Designing a minibinder against the flagellar protein FliS

The target is the flagellar protein FliS from Brockia lithotrophica, and the binder is a helical protein of 80 residues. All structures and changes in binding described here are a computer model's predictions, not measurements.

Target sequence: MAVGEPEYPRAAAQAYEVQRVYSAPPEELVLLLYEAGARHGRRAIAALERRNFEEAHLRIVKMQDVLDSLLAGLREDLPLGRELAALYRFYKDHLVAANVRKDPVRVREAVEFFEEMAATWREAVRRARSAQGAAAERSV

Starting design: MSLEEFERRRARRRAILASGGASMAELSMLVIETYNDIEEVVEDILEEEDEEEREEKKEMLEELQEDKKKQVKAFLKSLD

Predicted complex (target, then binder):
């Protein structure tokens, strides 16, 4: 794997670990945020292809709002939280540039980030709930 | 959590929600904060031996659950 690209699955696993131990947001809330970010990004790309720049602007701003929401719930006083915060800030700046340039390629890169994070997060939550259920059955 | 702190936290969150101008980030934080308060009150209920005080804490829990419903609804709308 090329340097930089395989970091999405690692970053999502680290983010889940940070959230479980050090972050307050419910796991479902984080998943909804990643999914909304990807959804708005796909709609922004479609709007850009139709030259509907007003809609594209609003959708890209929604993607930035998602990143702001993720940052607000994150513990940045910890090393893993700082790494994830840097990633969220990178994509927020990336989307600012995408919006100024009306650049669907940059929007697509952010969509891929949100999709990778959503997929890994969904799996991490699923595994955590299976482990909790197994522990409860052991006490019976 | 004391009743005073409980009421103070709820009043602050209610005011933010009622403003009509809360951002997606602010709405997500309302949900997170209420979720954490629910966990704290549940622990208080489990540790409380006095039945009357335990029932008061259960009423606090019900109020927080209603708050959460309104906050989640607003947050989901902000995702649109």
């Amino acid at each position: 794997m090329a340097v930089g690209e395989p970091e999405y699955p690692r970053a999502a696993a680290q983010a889940y670990e940070v959230q479980r131990v050090y972050s307050a947001p419910p796991e479902e809330l984080v998943l909804l945020l990643y999914e909304a970010g990807a959804r708005h990004g796909r709609r922004a790309i479609a709007a850009l292809e139709r030259r509907n720049f007003e809609e594209a602007h609003l959708r890209i701003v929604k993607m930035q709002d998602v990143l702001d929401s993720l940052l607000a719930g994150l513990r940045e006083d910890l090393p893993l939280g700082r790494e994830l915060a840097a990633l969220y800030r990178f994509y927020k700046d990336h989307l600012v540039a995408a919006n100024v340039r009306k650049d669907p390629v940059r929007v697509r890169e952010a969509v891929e980030f949100f999709e990778e994070m959503a997929a890994t997060w969904r799996e991490a939550v699923r595994r955590a709930r299976s482990a909790q259920g197994a522990a409860a059955e052991r006490s019976v | 959590m004391s009743l005073e702190e409980f009421e103070r936290r709820r009043a602050r969150r209610r005011a933010i929600l009622a403003s009509g101008g809360a951002s997606m980030a602010e709405l997500s934080m309302l949900v997170i904060e209420t979720y954490n308060d629910i966990e704290e009150v549940v622990e208080d209920i489990l540790e409380e031996e006095d039945e009357e005080e335990r029932e008061e804490k259960k009423e606090m829990l019900e109020e927080l659950q209603e708050d959460k419903k309104k906050q989640v609804k607003a947050f989901l709308k902000s995702l649109d």

The starting design meets FliS with its second and third helices. On helix 2, Met24 lies against the target's Leu33, Asp65, Val66 and Ser69, while Ala25 touches that serine and hydrogen-bonds to it through the backbone. Further along, Met29, Ile32 and Tyr35 rest on the target's Ala72, Pro25 and Pro26, respectively. On helix 3, Phe75 covers the target's Leu29 and Leu33, and Leu79 sits on its Ala36. The backbone of Ser78 hydrogen-bonds to the target's Lys62, and that of Leu79 to its Arg39 and His40.

1. L79D puts aspartate in place of the helix 3 leucine that rests on the target's Ala36 and bonds to its Arg39 and His40. The variant is expected to be a much weaker binder than the starting design, and it has no reliable pose. Although an acid might seem suited to the nearby arginine, the likely problem is the loss of nonpolar packing.

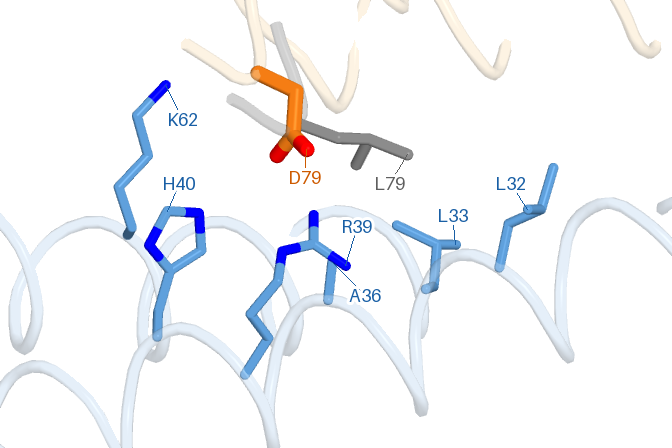
L79D, laid onto the earlier design's pose, with the old side chain in gray, the new one in orange and target residues, including Ala36, Arg39 and His40, in blue. In every panel, a dashed line is a polar contact in that particular model; only those that persist from model to model count as bonds in the text.

2. M24P changes the helix 2 methionine lying against the target's Leu33, Asp65, Val66 and Ser69. A far weaker binder is expected, and the model cannot place it with confidence. Proline lacks methionine's reach and stiffens the backbone, either of which could spoil the fit.

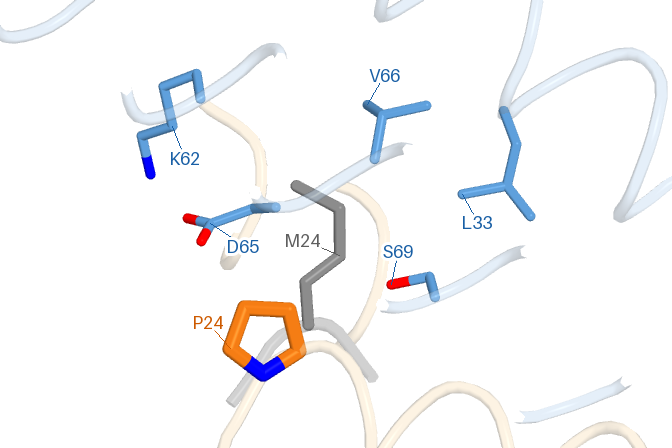
M24P beside the target's Leu33, Asp65, Val66 and Ser69.

3. I32V removes one carbon from the helix 2 residue touching the target's Pro25. This variant is expected to be a weaker binder. Valine still meets Pro25 and also touches the target's Ala24, so the contacts alone do not explain the decline. The smaller side chain may fill the space less well.

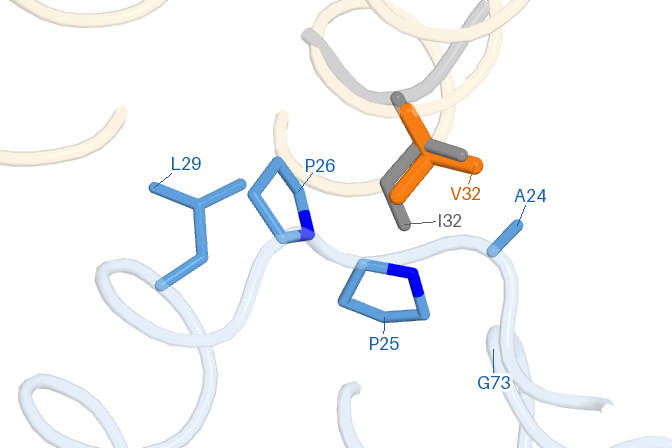
I32V near the target's Ala24, Pro25 and Pro26.

4. L79E replaces the leucine over the target's Ala36 with glutamate, which is one carbon longer than aspartate. The prediction is a much weaker binder, with no dependable pose. Extra reach apparently does not make a charged group an adequate substitute for leucine.

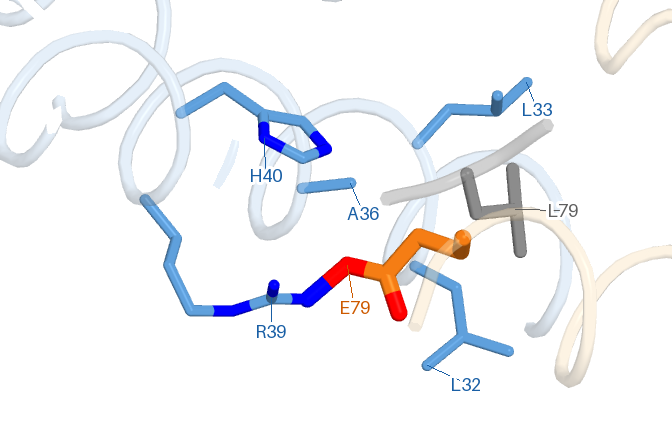
L79E with the target's Leu32, Leu33, Ala36, Arg39 and His40.

5. M29L exchanges one nonpolar side chain for another where helix 2 meets the target's Ala72. Expected binding is about the same, so the starting design remains the running best. Leucine keeps the contact, suggesting that methionine's sulfur and flexibility are dispensable here.

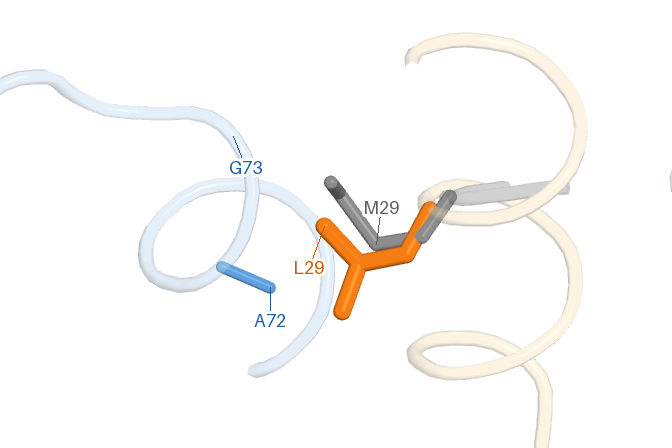
M29L beside the target's Ala72 and Gly73.

6. M29K gives that same neighbor of the target's Ala72 a positive charge. The result is expected to be a weaker binder. Lysine makes no lasting contact with FliS, probably because its charged tip prefers water to the alanine surface that both methionine and leucine cover.

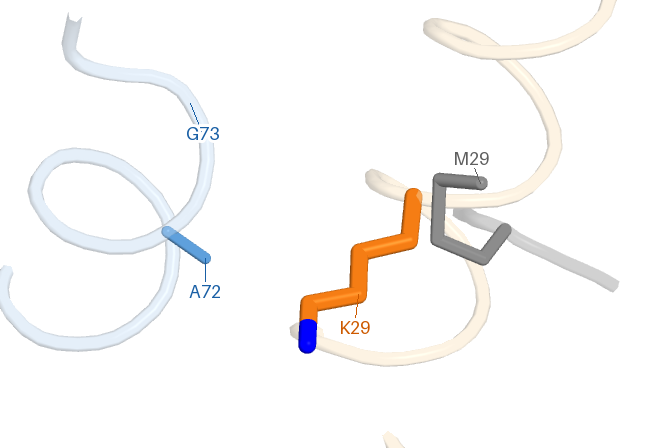
M29K with the target's Ala72 and Gly73.

7. L79P substitutes proline for the leucine by the target's Ala36, Arg39 and His40. This is expected to be a far weaker binder, and its placement is uncertain. Like both acids, proline cannot reproduce leucine's packing, and it may also distort the end of helix 3, whose backbone bonds to the target.

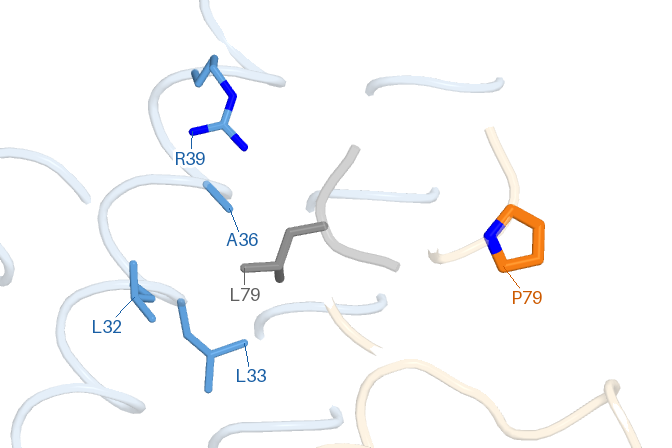
L79P, laid onto the earlier design's pose, near the target's Leu32, Leu33, Ala36 and Arg39.

8. K68Y places tyrosine at a helix 3 position where lysine has no consistent contact with FliS. The variant is expected to be a stronger binder and becomes the running best. Tyr68 lies against the target's Tyr22 and hydrogen-bonds to the backbone of its Ala24. Tyrosine probably suits this target loop because it offers both a ring for packing and a hydroxyl for bonding.

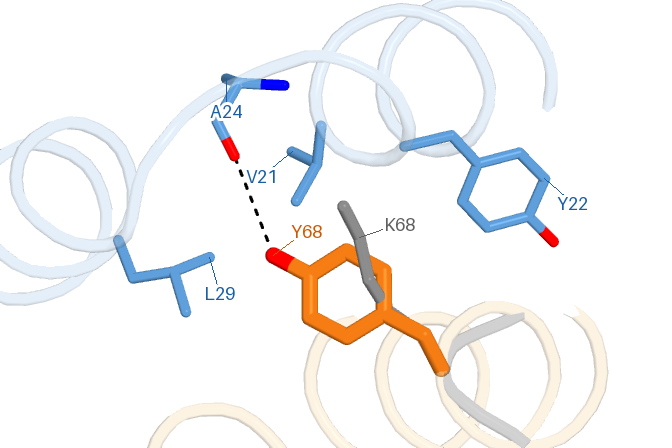
K68Y, with the old binder laid onto the new pose, near the target's Val21, Tyr22 and Ala24.

9. A25L and S78A are made together. Ala25, on helix 2, touches the target's Asp68 and Ser69 and has a backbone bond to the latter, while Ser78, on helix 3, has one to the target's Lys62. The pair is expected to give a much weaker binder than the running best. Ala78 keeps its bond, but Leu25 loses its own and only grazes the target's Asp68, Ser69 and Ala72. The binder shifts, parting its Met24 from the target's Ser69 and its Lys69 from the target's Tyr22. Leucine may be too bulky for this close approach, though neither substitution is tested alone.

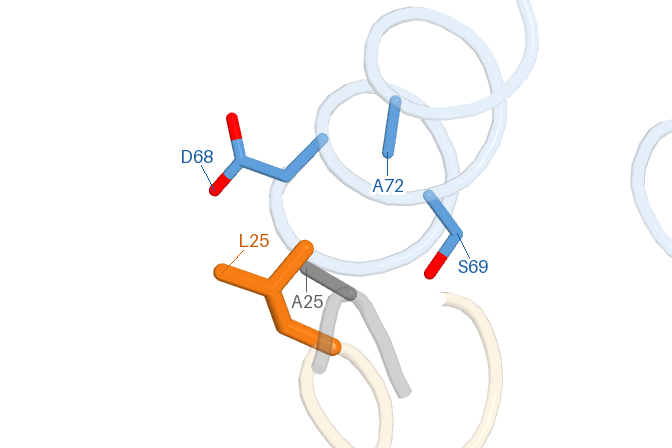
A25L beside the target's Asp68, Ser69 and Ala72.

10. K69E reverses the charge of the helix 3 lysine that leans on the target's Tyr22. A stronger binder is expected, and the substitution joins K68Y in the running best. The pose moves, Glu69 has no persistent target contact, and the binder's Tyr68 stops packing against Tyr22. These contacts do not account for the gain, although a more favorable charge near the target's Arg20 is one possibility.

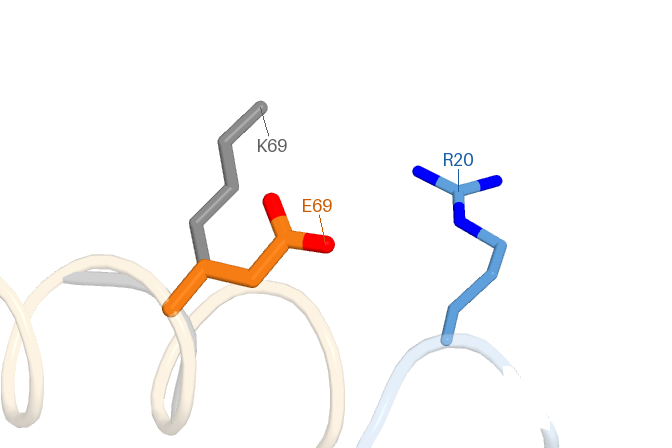
K69E, with the old binder laid onto the new pose, shown with the target's Arg20.

11. S28F and K70A alter a helix 2 serine that just brushes the target's Leu29 and Ser69, and a helix 3 lysine with no regular target contact. This variant is expected to be a much stronger binder, and both substitutions are carried forward. Phe28 packs against the target's Leu29, Val30, Leu33 and Ser69, and the binder's Val72 now reaches Leu29 too. Ala70 stays clear of the interface. A ring covering this largely nonpolar patch is a plausible explanation, but the effects of the two substitutions cannot be separated.

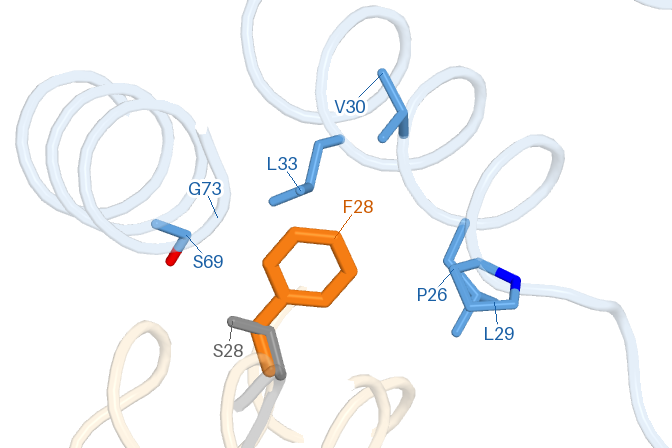
S28F among the target's Leu29, Val30, Leu33 and Ser69.

12. L76Y enlarges a helix 3 residue in light contact with the target's Leu29 and Leu32. The variant is expected to bind about as well as the running best and is not kept. Tyr76 packs on both leucines, the binder's Met24 meets the target's Leu33, and its Ile38 and Gln65 meet the target's Arg20. However, its Val72 loses the target's Leu29, which may offset these additions.

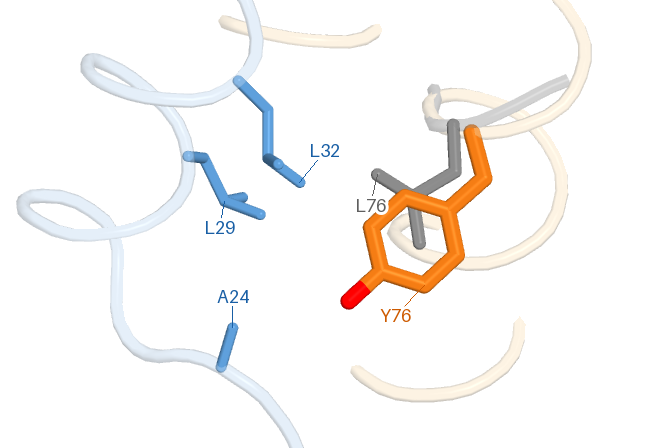
L76Y near the target's Ala24, Leu29 and Leu32.

13. V42I adds a carbon to the helix 2 valine resting on the target's Val18. Little change in binding is expected, and valine stays. Ile42 only skims the target's Val18 and Tyr22, so the extra bulk seems to find no snug space to fill.

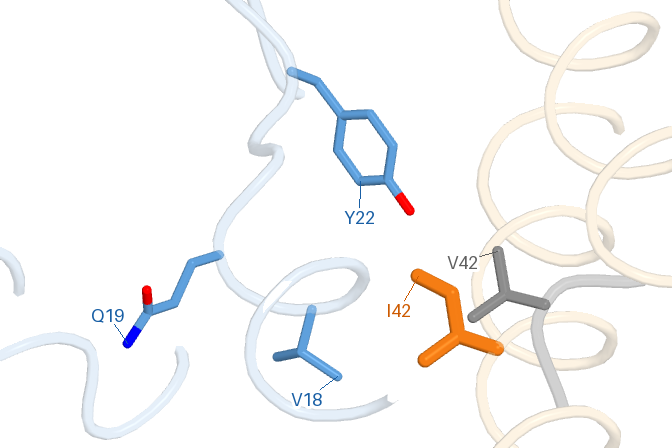
V42I with the target's Val18, Gln19 and Tyr22.

14. M24F and D80E change the methionine against the target's Asp65, Val66 and Ser69, and the binder's last residue, which lightly touches the target's His40 and Lys62. Together they are expected to make a far weaker binder. No trustworthy pose emerges, and this variant alone cannot show which substitution is responsible.

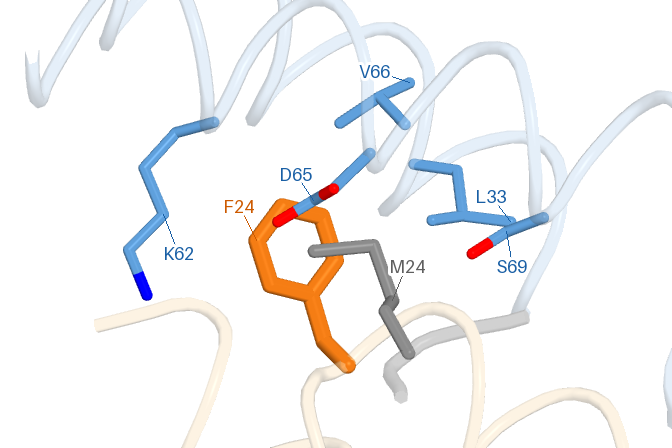
M24F near the target's Leu33, Lys62, Asp65, Val66 and Ser69.

15. D80E, made alone, lengthens the terminal acid beside the target's His40 and Lys62. Expected binding is essentially unchanged, and the running best stands. Glu80 makes only glancing contact with those residues and the target's Arg59, which may explain why either acid serves. The binder's Glu69 gains hydrogen bonds to the target's Ser23, without an overall predicted benefit.

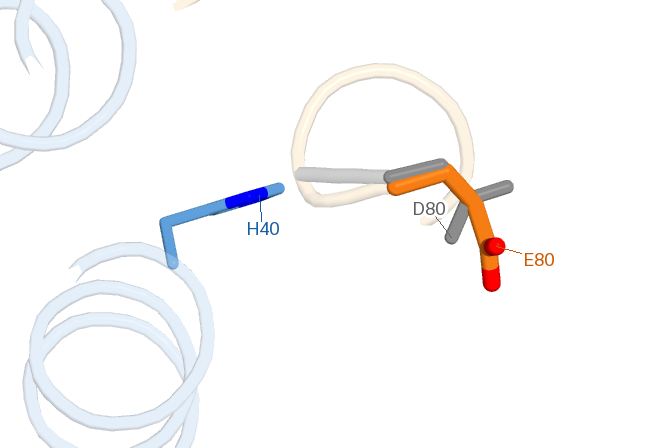
D80E beside the target's His40.

16. M24F, made alone, swaps in a ring for the methionine on the target's Asp65, Val66 and Ser69. It is expected to be a much weaker binder, enough to account for the outcome of variant 14. Phe24 keeps Asp65 and Val66 but trades Ser69 for the target's Lys62, while the binder's Ile32 picks up the target's Pro26. Since proline also fares badly here, the site probably needs methionine's combination of length and flexibility.

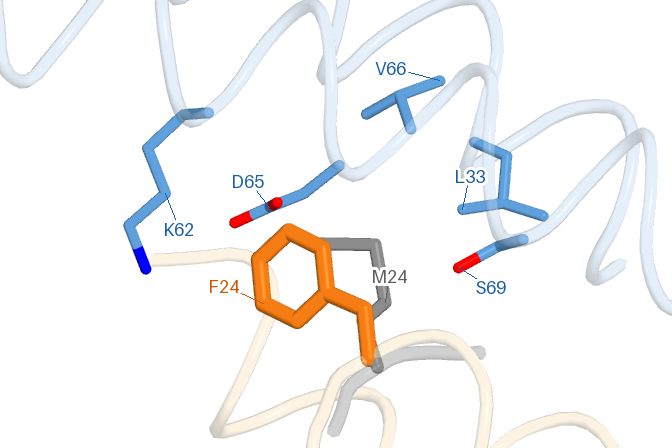
M24F with the target's Lys62, Asp65, Val66 and Ser69.

The best design overall is variant 11, carrying S28F, K68Y, K69E and K70A. It is expected to be a much stronger binder than the starting design, and its interface is predicted with confidence.

Final design: MSLEEFERRRARRRAILASGGASMAELFMLVIETYNDIEEVVEDILEEEDEEEREEKKEMLEELQEDYEAQVKAFLKSLD

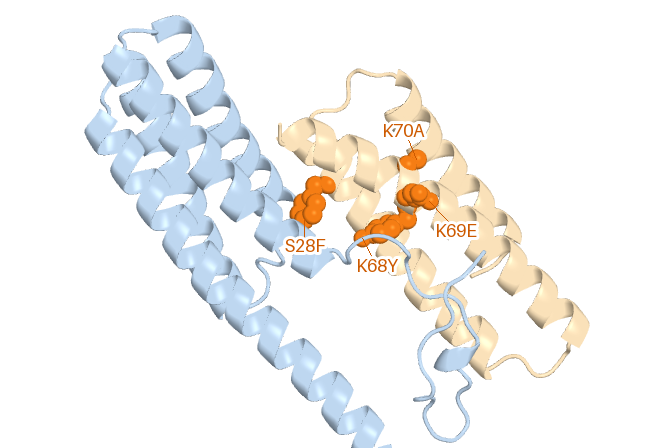
The whole final complex, with the target in pale blue, the binder in pale orange and side chains that differ from the start as orange spheres.

For this target, the predictions favor nonpolar coverage of its Leu29, Val30, Leu32, Leu33 and Ala36, supplied by the binder's Phe28, Val31, Val72, Phe75 and Leu79. They also favor flexible methionine at binder position 24, methionine or leucine at 29, and isoleucine over valine at 32. Tyrosine at 68 can pack against the target's loop and bond to the backbone of its Ala24, while glutamate is preferred to lysine at 69 for unclear reasons. The binder's Tyr35, Val42, Ile45 and Leu46 extend the interface over the target's Pro25, Pro26, Val18 and Ala15.

The predictions argue against acids or proline at binder position 79, proline or phenylalanine at 24, and lysine at 29. They favor preserving the backbone hydrogen bonds from positions 25, 78 and 79 and, more tentatively, keeping 25 small. Larger side chains tried at 42, 76 and 80 bring no predicted advantage.